# Shaping a minibinder against a PASTA domain-containing protein

Let's begin with an aspartate. It lies on a strand of our target, a PASTA domain-containing protein from Dactylosporangium, with an arginine two places away. Our starting design, a 94-residue minibinder, gathers strands and a loop around it. Every structure and change in binding we discuss is predicted, and none is measured.

Here is the target: MVLAVGLSAGCTTDPRKATRKVDDAVATALGIPVAELAAAGVRSDPGSMPIPCLDACPTAQVELPARGGDRADWLPLPVLERLVAAGYAVEATQEPFGAPSPGPAGTDDVAACRRVLPAGGSCTLRKQVLIRLQVYGDTFGIRADGG

And here is the starting binder: GDRELLEEIGKAIVEEAKSIDPNAEIKVKIREAGYGDLRLNIYIKEKDDERIAEIYIDVQIRTSFKGKRYLNIYVEYYDGKRRLYPFRRIPLPN

That aspartate is the target's D45. Farther across the sheet, the target offers E63, R132 and R143. Each step makes substitutions in the best design so far and is compared with it.

## 1. Y74→K and L84→I

We first replace Y74, a binder strand residue resting on the target's R132 and R143, and loop residue L84, which lies against the target's T124, L130 and R132. The pair is predicted to be highly unfavorable for binding.

No reliable pose emerges. A lysine beside these arginines may be repelled, but we cannot separate the substitutions, and we keep neither.

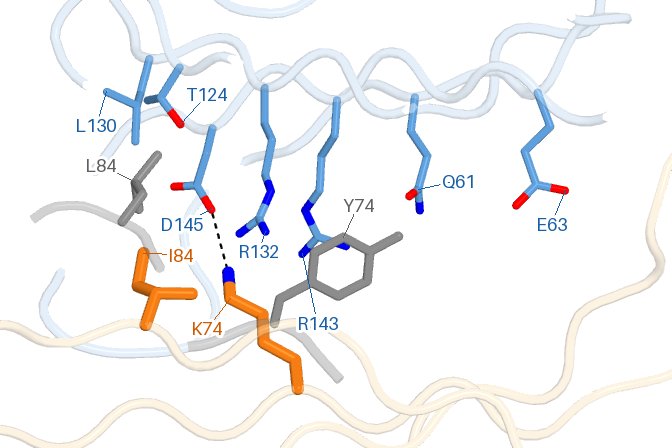
Y74→K and L84→I near the target's L130, R132 and R143, with old side chains gray, new ones orange and target residues blue. These views use one predicted model apiece and draw its polar contacts as dashes; the text follows the consensus of the predictions, so the two can differ.

## 2. R31→H and D58→G

Both strand residues make salt bridges, R31 with the target's D45 and D58 with its R143. In the model, this variant engages the target far less strongly than the best design so far.

Again there is no trustworthy pose. Removing both charge pairs is a plausible cause, and glycine may also loosen the strand. We discard both.

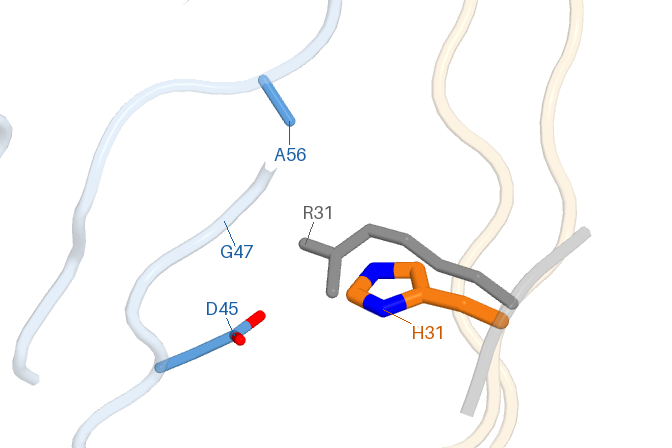
R31→H laid onto the earlier design's pose, with the target's D45, G47 and A56.

## 3. Y74→F

Back to the tyrosine against the target's R132 and R143, this time removing only its hydroxyl. Introducing Y74→F increases the predicted affinity.

The ring still lies on R143. Nearby, the binder's V75 gains a backbone hydrogen bond to the target's R132, and the binder's Y85 reaches the target's E91 and A92, although contacts with the target's L130 are lost elsewhere. An uncharged ring seems to suit this spot, and shedding the hydroxyl may let its neighbors settle. We carry F74 forward.

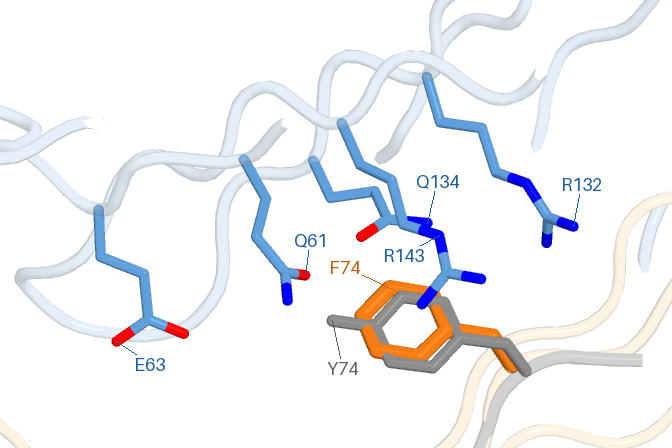
Y74→F beside the target's R132, Q134 and R143.

## 4. G34→K

This loop glycine hydrogen-bonds through its backbone to the target's D45. With G34→K, predicted binding weakens sharply.

A lysine near an aspartate sounds attractive, yet no dependable pose results. Perhaps the long charged chain fits poorly beside the binder's own arginines, but we have no contacts to check. Glycine stays.

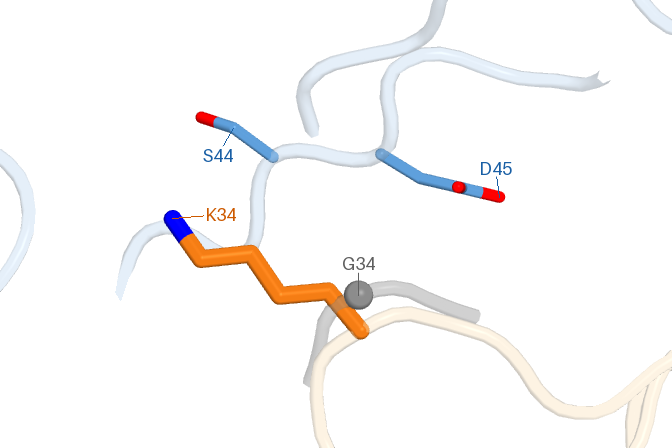
G34→K next to the target's S44 and D45.

## 5. E76→Y

Next we modify strand residue E76, which only grazes the target's R132. The computed affinity falls.

The tyrosine hydrogen-bonds to the target's R143 and D145, but the contacts that the binder's V75 and Y85 gained in step 3 disappear. The new ring probably makes its bonds at their expense, so we keep glutamate.

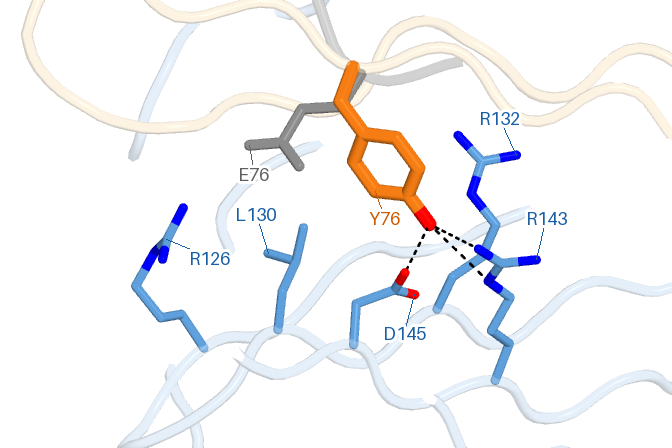
E76→Y among the target's R132, R143 and D145.

## 6. Y56→F and R82→I

Strand residue Y56 just brushes the target's R143, and loop residue R82 leans on its P102. Where these substitutions are made, predicted affinity climbs.

F56 now nestles against the target's L54, while I82 has no lasting partner. The binder's R31 also gains contact with the target's A56, and its F87 with the target's Y136. A nonpolar ring on a leucine could explain the gain, as could less positive charge near an arginine-rich surface. We cannot divide the credit, and both go forward.

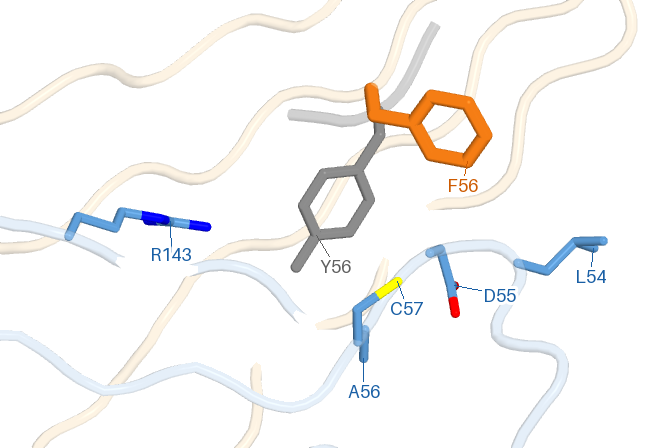
Y56→F with the target's L54, A56 and R143.

## 7. V75→I

This strand valine holds the target's R132 through a backbone hydrogen bond. V75→I is predicted to be about neutral for binding.

Isoleucine keeps that bond and adds no contact, as we might expect when the backbone does the work. We stay with valine.

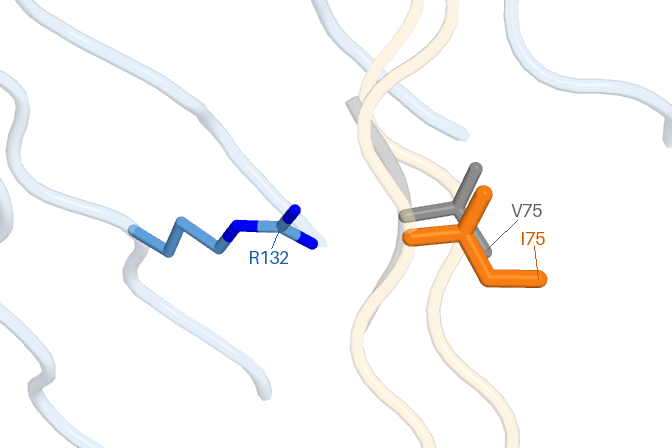
V75→I beside the target's R132.

## 8. A33→R and Y85→W

Strand residue A33 sits against the target's D45. Loop residue Y85 covers the target's A92, T124, L130 and R132, hydrogen-bonding to E91, R126 and, through backbone, R132. The modelled variant engages the target much less strongly than the best design so far.

R33 gains a salt bridge to D45, but the binder's G34 and Y35 lose their hold there. W85 keeps the packing and loses the hydrogen bonds. Crowding at the aspartate or the missing hydroxyl could be responsible, and neither substitution is kept.

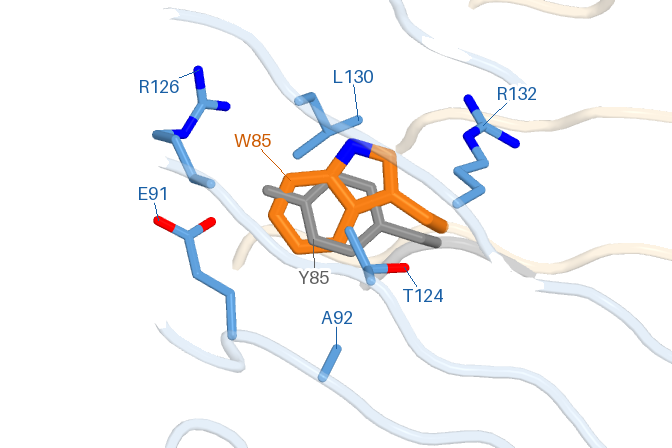
Y85→W among the target's E91, A92, R126 and R132.

## 9. Y35→D and E76→Y

Loop residue Y35 lies across the target's R43, S44 and D45, while E76 skims its R132. Introducing this pair greatly decreases the expected affinity.

The binder shifts. D35 touches only R43, and Y76 again bonds to the target's R143 and D145. E76→Y was already unfavorable on an earlier design, and trading a broad ring for a negative charge near D45 may add to the cost. We drop both.

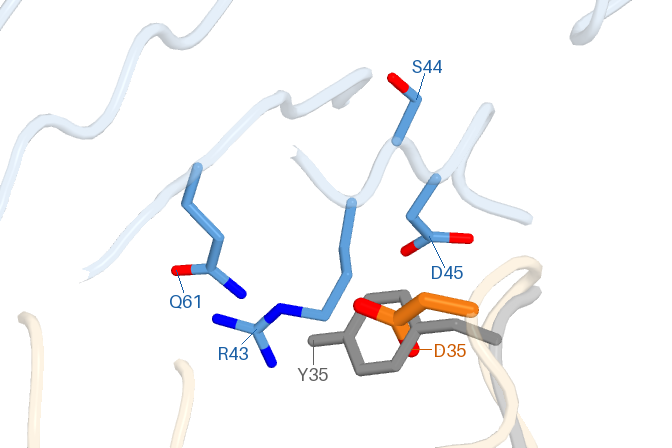
Y35→D facing the target's R43, S44 and D45.

## 10. D58→E and R89→F

On the binder's strands, D58 pairs with the target's R143, and R89 pairs with its E63 while resting on its Y136 and T139. With these substitutions, computed binding weakens greatly.

E58 keeps the salt bridge but loses the close packing, and F89 retains only Y136. The pose moves, and the binder's N72 also lets go of E63. Losing the grip on that glutamate is a likely contributor, though the longer acid may matter too. Neither is retained.

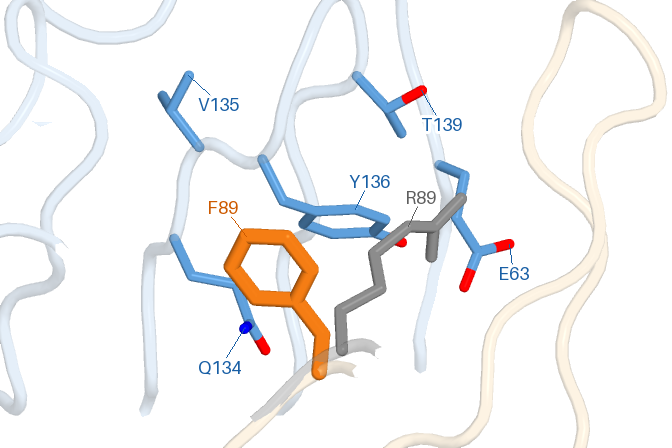
R89→F near the target's E63, Y136 and T139.

## 11. G34→P

We return to the loop glycine whose backbone bonds to the target's D45, and substitute proline. Predicted affinity roughly holds steady.

Proline gives up that bond and settles against the target's D45 and P46, while the binder's A33 and Y35 lose contact with D45. New packing seems to offset the losses, so glycine is replaceable here, even though lysine fared badly. With no clear gain, we keep G34.

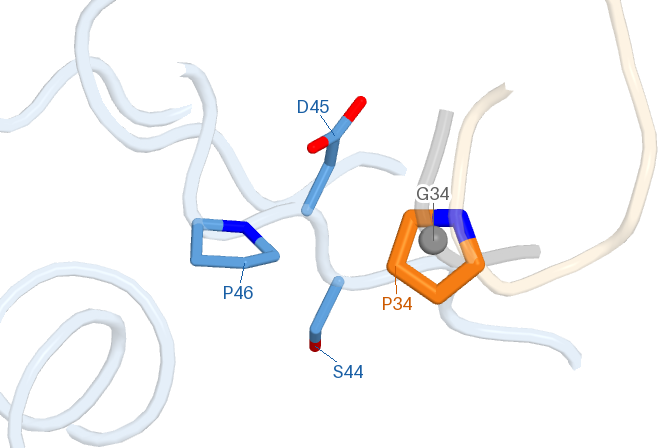
G34→P beside the target's D45 and P46.

## 12. R39→K and R88→F

Strand residue R39 forms a salt bridge with the target's D45 and a hydrogen bond with its T59, close to the like charge of its R143. R88, on another strand, has no regular partner. Where both substitutions are made, modelled affinity is essentially preserved.

Lysine reproduces the arginine's contacts, and F88 stays off the target. Position 39 apparently accepts either positive side chain. The design stays as it is.

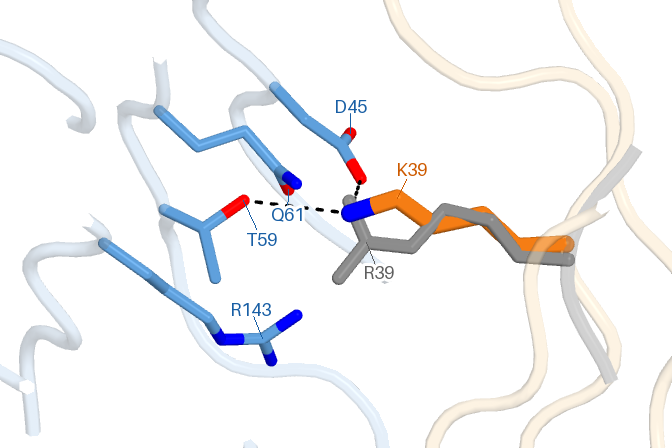
R39→K with the target's D45, T59 and R143.

## 13. Q60→E

This strand glutamine hydrogen-bonds to the target's Q61. Q60→E comes out about neutral for predicted binding.

Glutamate keeps the bond, suggesting that either side chain can serve. Elsewhere, the binder's Y35 gains a bond to Q61, and its F87 leaves the target's Y136. We retain glutamine.

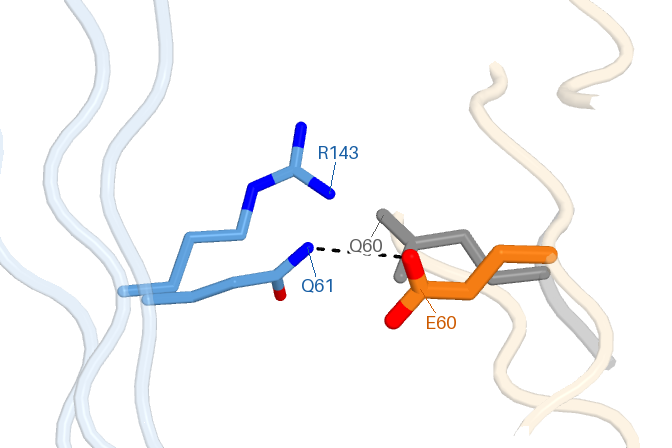
Q60→E near the target's Q61 and R143.

## 14. R31→D and Y35→G

R31 pairs with the target's D45 and lies along its G47 and A56, while Y35 covers the target's R43 through D45. This variant is predicted to engage the target far less strongly than the best design so far.

Both new residues scarcely reach the target, and the binder's K29 and R39 lose hydrogen bonds to the target's S48 and T59. Reversing a charge and removing a ring together probably dismantle the cluster around D45. We take neither.

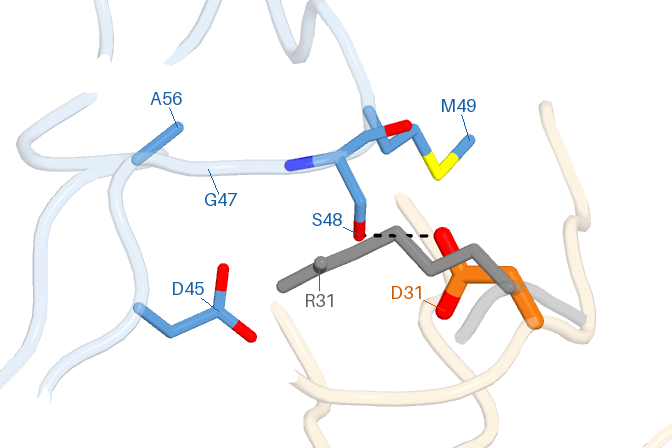
R31→D near the target's D45, S48 and M49.

## 15. P86→A

This loop proline rests on the target's P100 and makes a backbone hydrogen bond to its R132. Introducing P86→A decreases the computed affinity.

Alanine loses both interactions and only grazes R132. The proline ring probably supplies packing and also holds the backbone in place, so it stays.

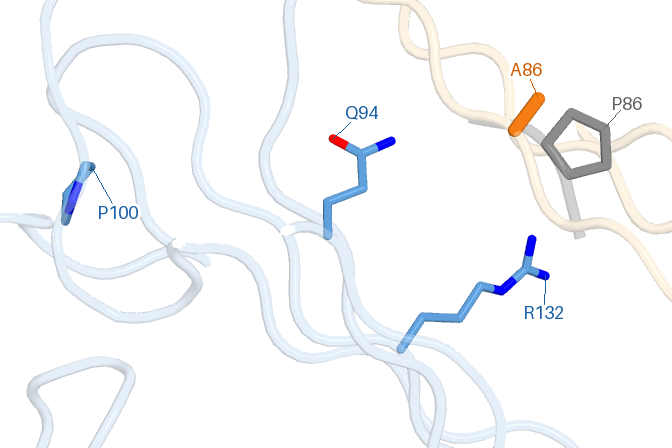
P86→A with the target's Q94, P100 and R132.

## 16. R83→Y

Loop residue R83 sits near the target's R126, positive beside positive. With R83→Y, predicted binding weakens sharply.

Tyrosine finds no stable partner, the pose shifts, and the binder's R31 leaves the target's A56. Removing a like-charge pair might be expected to help, and the contacts do not explain so large a loss. We keep arginine.

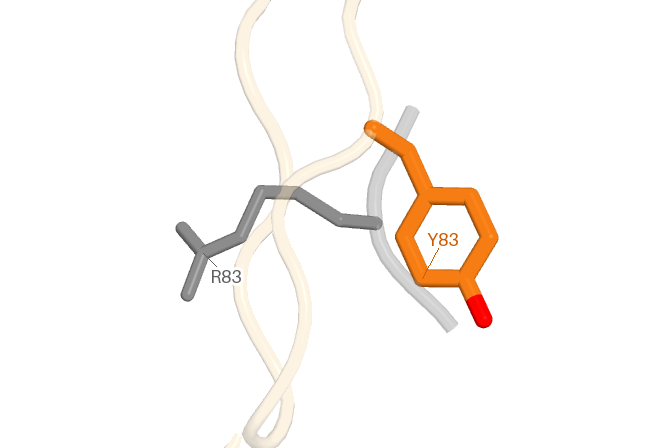
R83→Y, with the old binder laid onto the new pose and no target residue close enough to draw.

## What this target wants

The best design overall comes from step 6 and carries Y56→F, Y74→F and R82→I. It is predicted to bind far better than the start, with a confidently modelled interface.

Here is its sequence: GDRELLEEIGKAIVEEAKSIDPNAEIKVKIREAGYGDLRLNIYIKEKDDERIAEIFIDVQIRTSFKGKRYLNIFVEYYDGKIRLYPFRRIPLPN

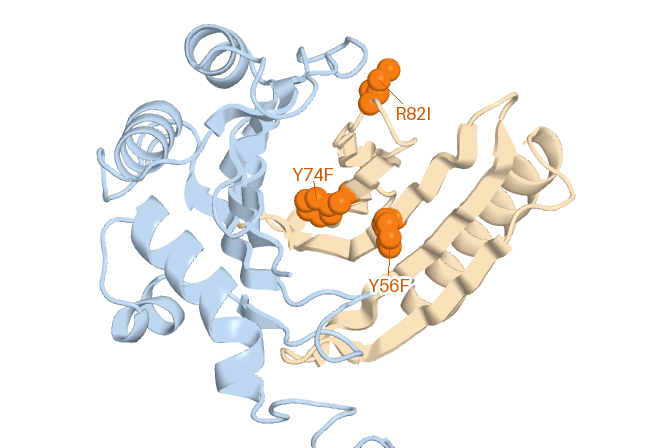
The final complex, with the target pale blue, the binder pale orange and side chains that differ from the start as orange spheres.

The predictions favor a binder that answers the target's charges. Around the target's D45, that means arginine at binder position 31, arginine or lysine at 39, a compact residue at 34 and tyrosine at 35. The binder's D37 and D58 meet the target's R43 and R143, and its R62 and R89 meet the target's E63. Much of this rests on modelled contacts and paired substitutions, so individual contributions remain uncertain.

They also favor phenylalanine at 74 against the target's arginines, and phenylalanine at 56 on the target's L54, together with isoleucine at 82. In the binder's loop by the target's R132, they favor keeping R83, the hydrogen-bonding Y85 and the rigid P86. Positions 60 and 75 tolerate the close relatives tried.

Finally, the predictions argue against lysine at 34, tyrosine at 76 or 83, stripping the cluster around the target's D45, and buying a new contact at the expense of those already in place.